# Shaping a minibinder for a Gordonia hirsuta globin

The target is a globin family profile domain-containing protein from Gordonia hirsuta. Its binding site is mostly helical, mixing nonpolar and aromatic side chains with charged ones.

Target sequence: MIAVPLYYAGVTMVDIRQAVLESLARYEESHGDPTRAIYERFYRVHPEAIEELAFDTVLENRMMAGILALLADVADGSIDPGGAVYWVSDHVAWEVSETMIMGMFGAVRDTVREGLGPEWTARMDADWAGLLAALAPAMRDAVSEAGGIVSEG

Starting binder, 71 residues: MKKIPFIDLLELEDFGGDEEKRQKAVEEVRKEAEEFLRERGYSVDDQIKVTPINKKGNRAFVFVMLKPKER

In silico complex, binder last:
Amino acid sequence: MIAVPLYYAGVTMVDIRQAVLESLARYEESHGDPTRAIYERFYRVHPEAIEELAFDTVLENRMMAGILALLADVADGSIDPGGAVYWVSDHVAWEVSETMIMGMFGAVRDTVREGLGPEWTARMDADWAGLLAALAPAMRDAVSEAGGIVSEG
Amino acid sequence: MKKIPFIDLLELEDFGGDEEKRQKAVEEVRKEAEEFLRERGYSVDDQIKVTPINKKGNRAFVFVMLKPKER
């Protein structure tokens, strides 16, 4: 029988993905703010987004700070994945698809992984994979509920 | 005319679960966002959406679609 913490929502104390947080901190120490590198990678994979997102660097930076805060909040257990969807309907109204949302999260991971190079650990790899795997169904459900475009699968 | 998004996380004054204080705090965030956008040269034609997230620090998600700058 597994005891569920009485805290909230069935979340266990072991949902913390500490190596995600460590990877972000190490990237910042070595390379500074990842924002422009993340956008450069994202636009390379999704060139169609350039017309939608390459508009005002200050606003772009503020949006990325929000994305990073979201990922950190889910990784450290402050927000469960189901609670991390407060922004999704607005993005669906902006015509952002599930694929674009998860593509941005992947661009963050891939940017951090590339920047750390040999400092990227197996635990970082596992914690990032677990984070994105936990987010994917929540994002799919939220996009679908808002009437947006979801991938097959 | 194609609009662009403003998306941000802004500090939200702690309201200790008091709904009237929550509404006041939300309005102060909305005002702060409007002032920032107008100082940066945007016309803020639509109401800025402010959504408290409340799980990590005192923050609110902020969203509005903007006309591109022409000035």

The binder's first strand lies along target Phe55, Leu59, Met63 and Trp94, its helix meets target Val58, and its third strand reaches target Trp87. All structures and binding effects here are inferred by computation, not observed.

Each variant makes replacements in the baseline, the best binder so far. Residues belong to the binder unless marked as the target's.

## Variant 1

Problem: What do glutamate in place of Asp8, methionine in place of Leu10 and leucine in place of Arg40 do to the strength of the complex?

Solution: They are predicted to weaken it greatly, leaving no reliable binding arrangement. Leucine cannot keep the salt bridge from helix residue Arg40 to target Asp56, and the longer glutamate may disturb the bridge from Asp8 to target Arg62.

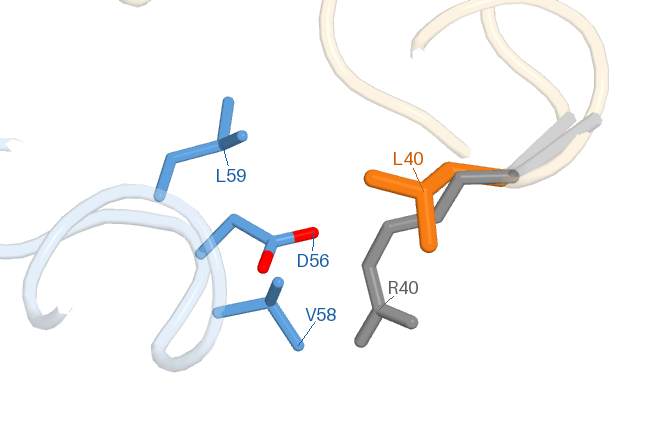
Leucine in place of Arg40 near target Asp56 and Val58, with the old side chain gray, the new one orange and target residues blue. Throughout, dashed lines are the polar contacts of just the one model drawn; the discussion ignores those that don't recur across predictions.

## Variant 2

Problem: Which direction does affinity move with alanine in place of Pro5, methionine in place of Phe61 and arginine in place of Lys69?

Solution: Downward, in the prediction. Pro5 rests against target Phe55 and Trp94, whereas alanine only grazes the latter. Phe61 meets target Tyr86, Trp87 and Asp90, whereas methionine finds no lasting partner as the binder shifts. Reduced packing on both strands probably contributes.

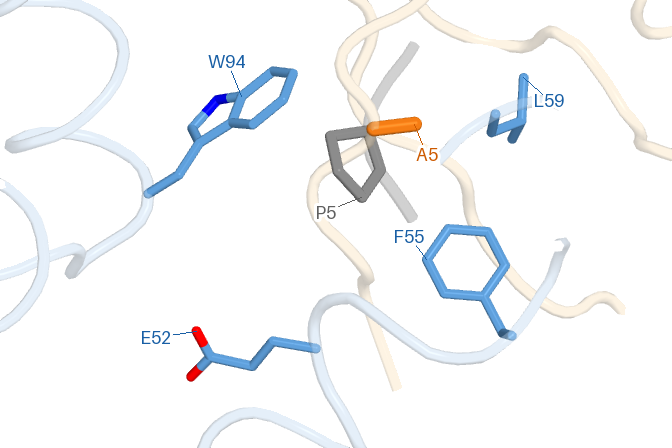
Alanine in place of Pro5, near target Phe55 and Trp94.

## Variant 3

Problem: Would the binder bind better or worse with valine in place of Ile7 and glutamate in place of both Tyr42 and Lys49?

Solution: Far worse, by prediction, with no dependable placement. Tyr42 hydrogen-bonds to target Asp56 and Lys49 pairs with target Asp90, so both glutamates could face repulsion. Valine also shortens a side chain lying against target Met63, His91 and Trp94.

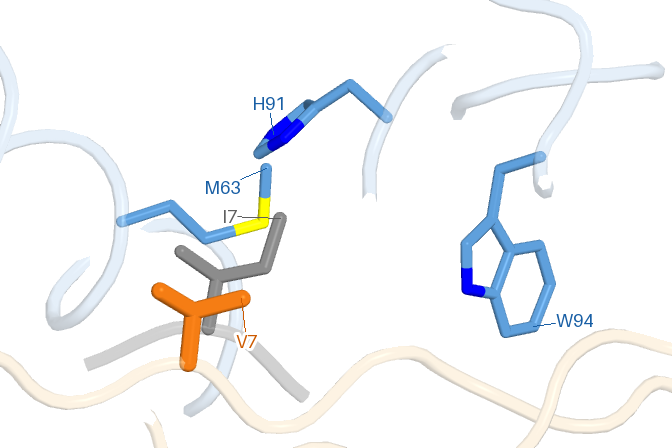
Valine in place of Ile7, near target Met63, His91 and Trp94.

## Variant 4

Problem: If we put tryptophan in place of Pro5, histidine in place of Arg40 and glutamate in place of Met65, do we lose affinity?

Solution: Yes, predicted affinity falls sharply, and the binder's position becomes uncertain. Pro5 and Met65 both touch target Trp94, where added bulk or charge may fit poorly. Histidine, shorter and mostly neutral, is unlikely to preserve the salt bridge to target Asp56.

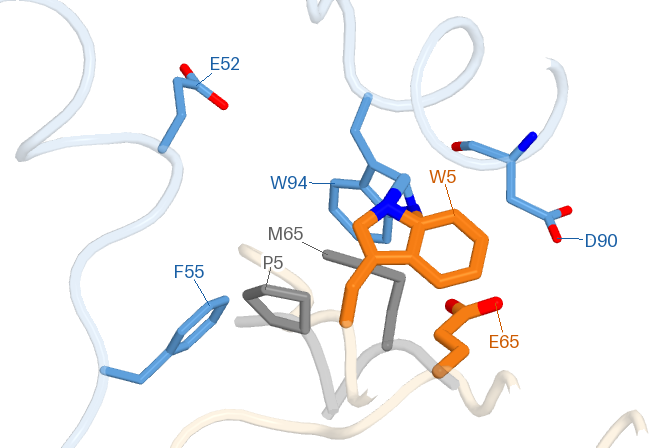
Tryptophan in place of Pro5 and glutamate in place of Met65, near target Phe55 and Trp94.

## Variant 5

Problem: What do tyrosine in place of Lys2, phenylalanine in place of Ile7 and valine in place of Phe63 do to the strength of the complex?

Solution: They weaken the modelled complex. The binder shifts, and Phe7 reaches target Ile67, Trp87 and His91, while Val63 meets target Trp87 and Asp90. However, Lys2's hydrogen bond to the backbone of target Glu51 disappears, as does the backbone bond between position 7 and target Met63. These losses may outweigh the new packing.

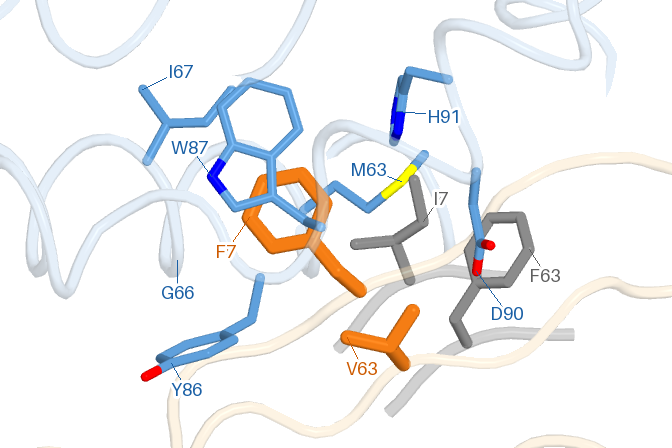
Phenylalanine in place of Ile7 and valine in place of Phe63, near target Ile67, Trp87 and Asp90.

## Variant 6

Problem: Which direction does affinity move with leucine in place of Ile4, isoleucine in place of Leu10 and tyrosine in place of Phe63?

Solution: Steeply downward, by computation, and no trustworthy arrangement emerges. In the baseline, Ile4 touches target Phe55, Leu10 brushes target Arg62 and Phe63 lies against target Asp90. These contacts do not explain why such conservative replacements cost so much.

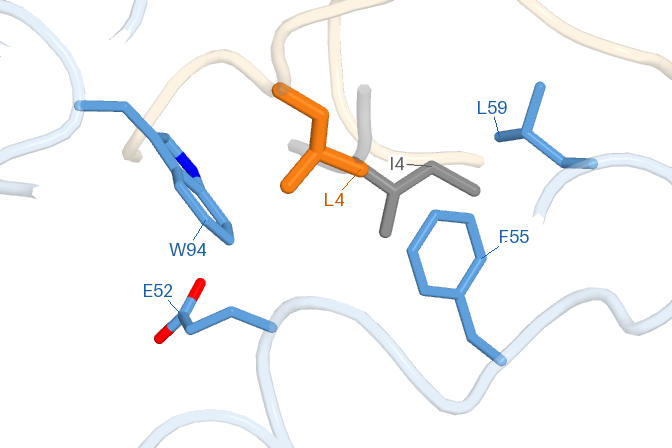
Leucine in place of Ile4, near target Phe55 and Leu59.

## Variant 7

Problem: Would the binder bind better or worse with proline in place of Asp8, tyrosine in place of Leu9 and alanine in place of Phe61?

Solution: Much worse, the prediction suggests. Proline removes the charge that pairs with target Arg62 and may distort the first strand, while alanine gives up most of the surface facing target Tyr86 and Trp87. Without a reliable structure, tyrosine's effect near target Gly66 cannot be judged.

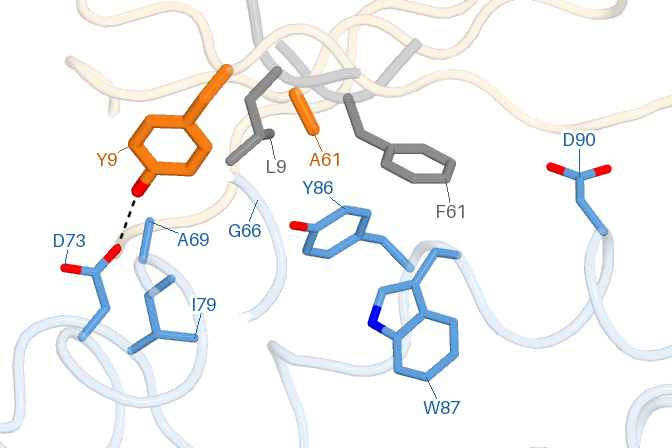
Tyrosine in place of Leu9 and alanine in place of Phe61, near target Gly66 and Trp87.

## Variant 8

Problem: If we put valine in place of Ile7, serine in place of Ile53 and tyrosine in place of Phe63, do we lose affinity?

Solution: Yes, a large loss is predicted, with no settled placement. Valine and serine offer less nonpolar surface where the isoleucines meet target Met63 and Tyr86, respectively. Val7 and Tyr63 each appear in an earlier large loss, but neither is tested alone.

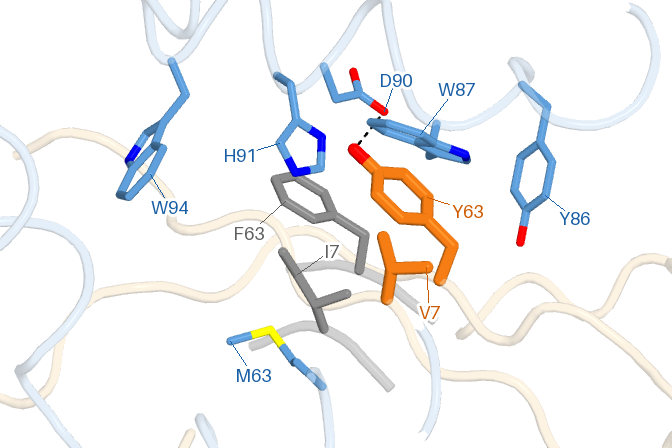
Valine in place of Ile7 and tyrosine in place of Phe63, near target Met63 and Asp90.

## Variant 9

Problem: What do tyrosine in place of Leu9, aspartate in place of Glu32 and valine in place of Ile53 do to the strength of the complex?

Solution: They are predicted to strengthen it. Loop residue Leu9 touches only target Gly66, whereas tyrosine also covers target Ala69, Leu70 and Asp73, hydrogen-bonding to the last. A ring tipped with a hydroxyl plausibly suits this nonpolar patch with an acidic edge.

The binder shifts, position 53 moves from target Tyr86 to target Ile79, and Asp32 has no stable partner. All three replacements enter the baseline.

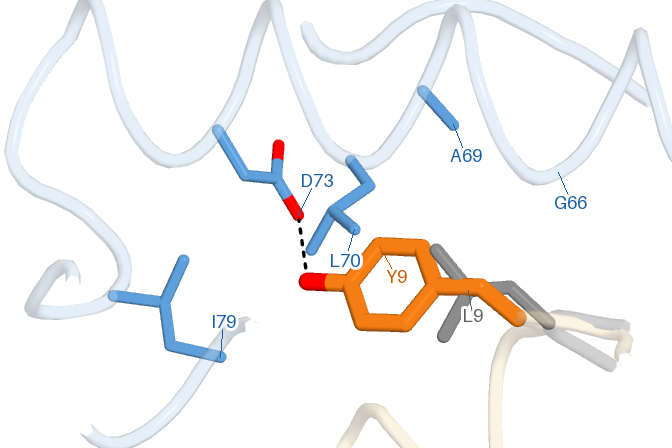
Tyrosine in place of Leu9 near target Gly66, Ala69, Leu70 and Asp73, with the old binder superimposed on the new arrangement.

## Variant 10

Problem: Which direction does affinity move with serine in place of Phe6, lysine in place of Arg59 and alanine in place of Phe63?

Solution: Far downward, as modelled, leaving the arrangement unresolved. In the new baseline, Phe6 covers target Leu59, Arg62 and Met63, and Phe63 covers target Trp87, Val92 and Ala93. Removing both rings probably leaves gaps. Lysine keeps its charge but may not reproduce Arg59's salt bridge to target Asp73.

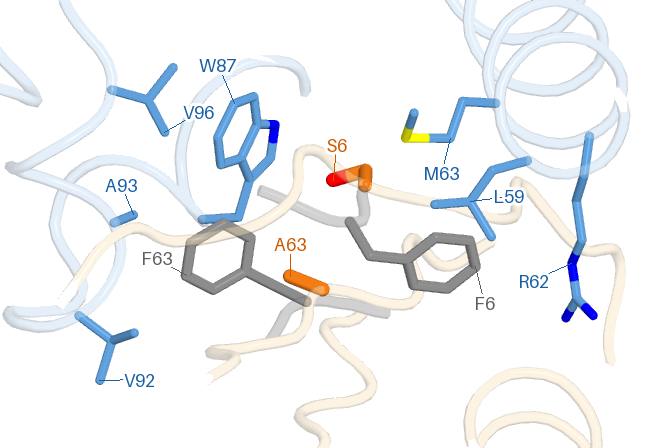
Serine in place of Phe6 and alanine in place of Phe63, superimposed on the earlier arrangement near target Leu59 and Trp87.

## Variant 11

Problem: Would the binder bind better or worse with glutamate in place of Tyr9, glutamine in place of Arg40 and histidine in place of Tyr42?

Solution: Far worse binding is expected, and no credible placement is found. Glutamate would bring negative charge toward target Asp73, tyrosine's hydrogen-bond partner. The other replacements alter two partners of target Asp56, removing a salt bridge and possibly a hydrogen bond.

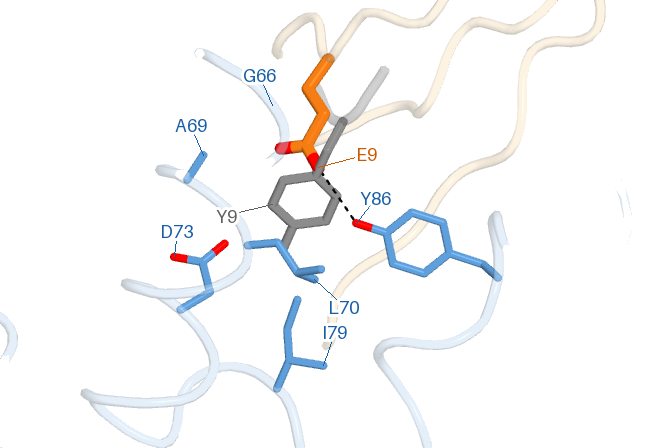
Glutamate in place of Tyr9, near target Leu70 and Asp73.

## Variant 12

Problem: If we put leucine in place of Lys2 and arginine in place of both Ala33 and Lys49, do we lose affinity?

Solution: Yes, computed affinity falls. Leu2 gains contact with target Trp94, but Arg33 on the helix brings positive charge close to target Arg62. Arg49 drops the salt bridge to target Asp90, and Tyr9 loses its hydrogen bond to target Asp73. The polar costs seem to exceed the packing gain.

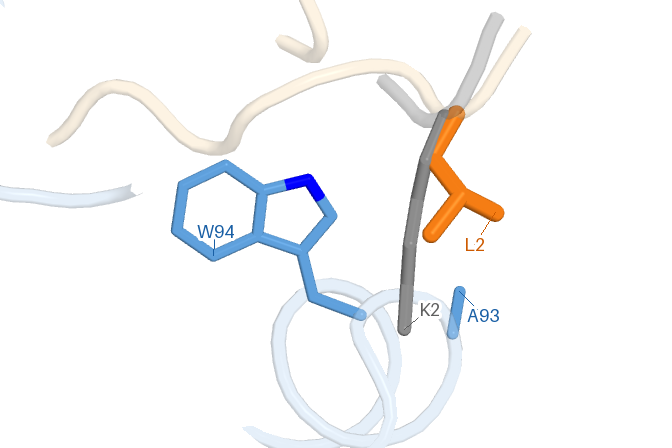
Leucine in place of Lys2 near target Ala93 and Trp94, with the old binder superimposed on the new arrangement.

## Variant 13

Problem: What do methionine in place of Phe36, leucine in place of Arg40 and isoleucine in place of Arg59 do to the strength of the complex?

Solution: They greatly weaken it in the prediction. Phe36 spans target Val58, Leu59 and Arg62, but methionine retains only the last. Leu40 still touches target Val58, yet the arginines' salt bridges to target Asp56 and Asp73 are gone. Nonpolar side chains appear to be poor substitutes beside these acids.

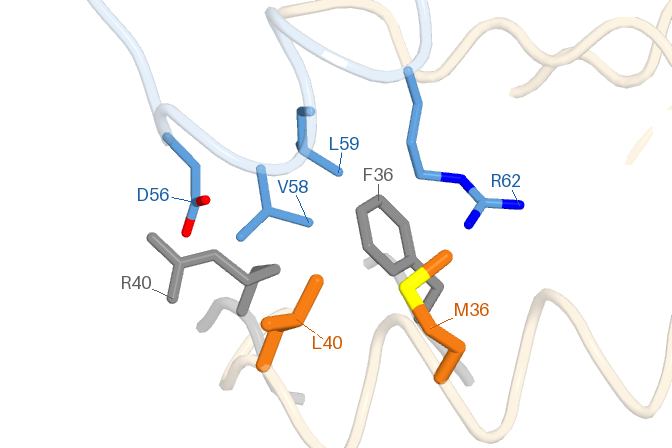
Methionine in place of Phe36 and leucine in place of Arg40, near target Asp56, Val58 and Arg62.

## Variant 14

Problem: Which direction does affinity move with phenylalanine in place of Val53, leucine in place of Phe61 and valine in place of Phe63?

Solution: Sharply downward, by prediction. Phe53 adds contacts with target Gly83 and Tyr86. However, Leu61 keeps target Trp87 while losing target Leu70 and Ala84, and Val63 leaves target Trp87 for target Asp90. Shrinking both third-strand neighbours together may leave this region underpacked.

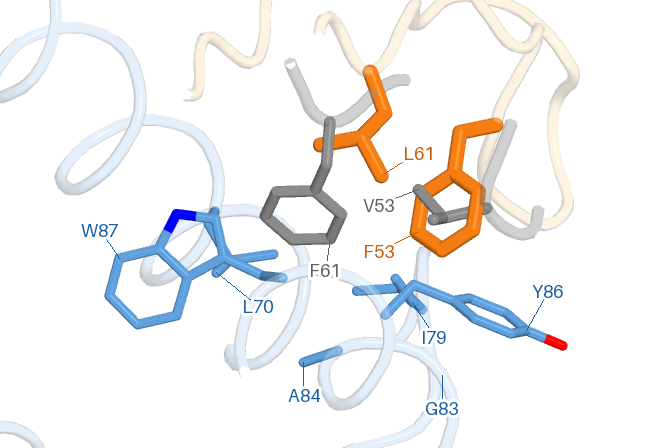
Leucine in place of Phe61 and phenylalanine in place of Val53, near target Leu70, Tyr86 and Trp87.

## Variant 15

Problem: Would the binder bind better or worse with leucine in place of Lys3, asparagine in place of Asp8 and lysine in place of Leu37?

Solution: Much worse, as computed. Neutral Asn8 offers target Arg62 a hydrogen bond instead of a salt bridge. The binder shifts, separating Phe6 from target Met63 and Ile7 from target Trp87. Positions 3 and 37 have little target contact, though lysine might disturb the helix's own packing.

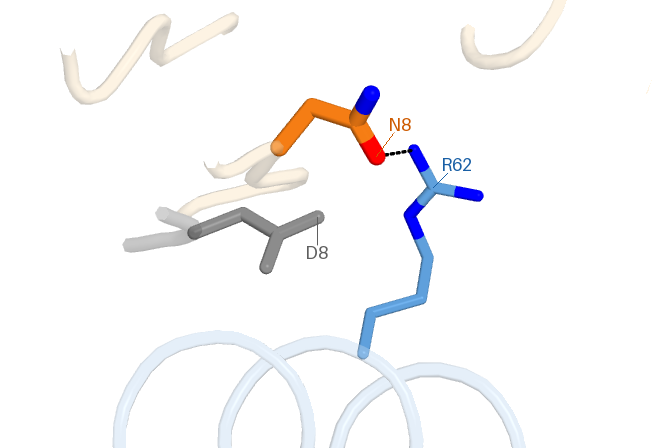
Asparagine in place of Asp8 near target Arg62, with the old binder superimposed on the new arrangement.

## Variant 16

Problem: If we put tryptophan in place of Phe6, arginine in place of Tyr9 and phenylalanine in place of Leu37, do we lose affinity?

Solution: Yes, predicted affinity drops heavily, and the binder cannot be placed reliably. Larger rings at positions 6 and 37 may crowd target Leu59. Arginine could in principle pair with target Asp73, but lacks the ring that tyrosine lays over target Gly66, Ala69 and Leu70.

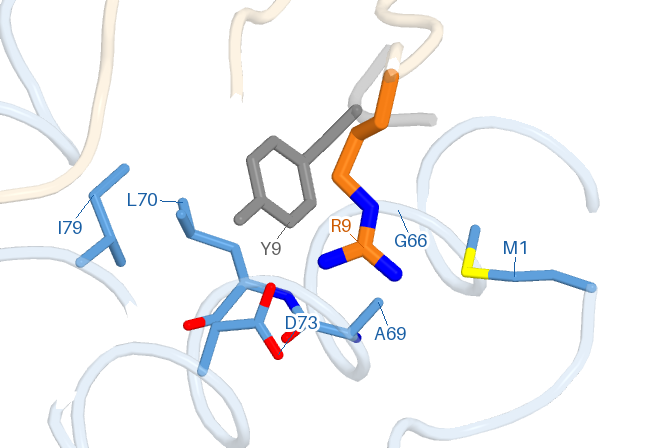
Arginine in place of Tyr9, superimposed on the earlier arrangement near target Ala69, Leu70 and Asp73.

## Variant 17

Problem: What do phenylalanine in place of Ile7, proline in place of Leu10 and leucine in place of Phe61 do to the strength of the complex?

Solution: They strengthen the modelled complex. Ile7 touches only target Trp87, while phenylalanine also reaches target Gly66, Ile67 and Leu70. Leu61 keeps target Trp87, and Pro10 makes no lasting contact. Elsewhere, Asp32 gains a salt bridge to target Arg62, and Met65 meets target Val96.

Phe7 and Leu61 each appear in earlier losses with other partners. Together they may be complementary, with the new ring covering target Leu70 as the old one leaves it. All three replacements enter the baseline.

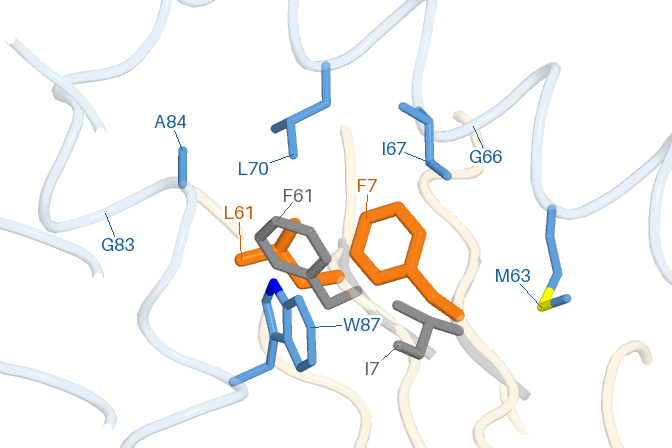
Leucine in place of Phe61 and phenylalanine in place of Ile7, near target Ile67, Leu70 and Trp87.

## Variant 18

Problem: Which direction does affinity move with alanine in place of Phe36, methionine in place of Leu37 and glutamine in place of Lys49?

Solution: Downward, the computation suggests. Ala36 loses target Val58 and only skims target Leu59 and Arg62, while Met37 has no persistent target contact. Gln49 exchanges the salt bridge to target Asp90 for a hydrogen bond. Lost packing and lost charge pairing may both contribute.

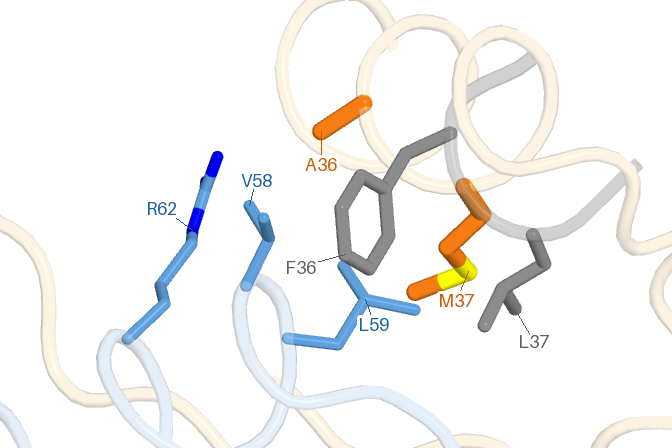
Alanine in place of Phe36 and methionine in place of Leu37, near target Val58, Leu59 and Arg62.

## What this target wants

The best design is variant 17: MKKIPFFDYPELEDFGGDEEKRQKAVEEVRKDAEEFLRERGYSVDDQIKVTPVNKKGNRALVFVMLKPKER

It carries Tyr9, Asp32 and Val53 from variant 9, adds Phe7, Pro10 and Leu61, and is predicted to bind far better than the start.

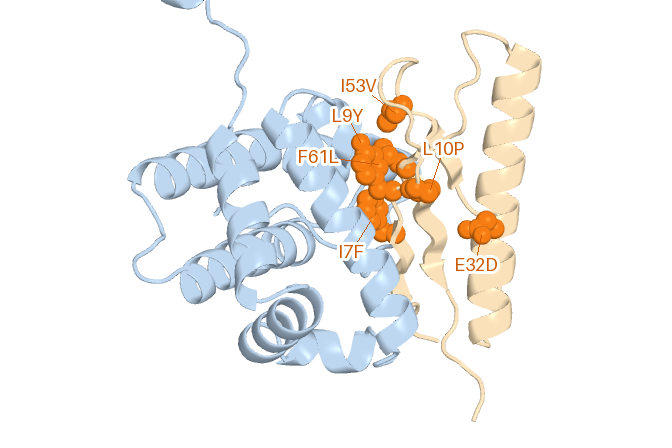
The whole final complex, with the target pale blue, the binder pale orange and side chains that differ from the start as orange spheres.

Because replacements always come in groups, individual preferences are inferences. The predictions favor a nonpolar, largely aromatic centre: Phe6 against target Leu59 and Met63, Phe7 against target Ile67, Leu70 and Trp87, and Phe36 over target Val58 and Leu59. Tyr9 extends this surface and hydrogen-bonds to target Asp73. Ile4 and Pro5 cover target Leu53, while Leu61 and Phe63 meet target Trp87.

Around that centre, they favor complementary charges: Asp8 and Asp32 for target Arg62, Arg40 for target Asp56 with a hydrogen bond from Tyr42, Lys49 for target Asp90, and Arg59 for target Asp73.

They disfavor neutralizing those pairs, bringing like charges together, or shrinking the rings at positions 6, 36 and 63. A smaller side chain at position 61 is favored only in the design that also supplies a ring at position 7, so those two are best considered together.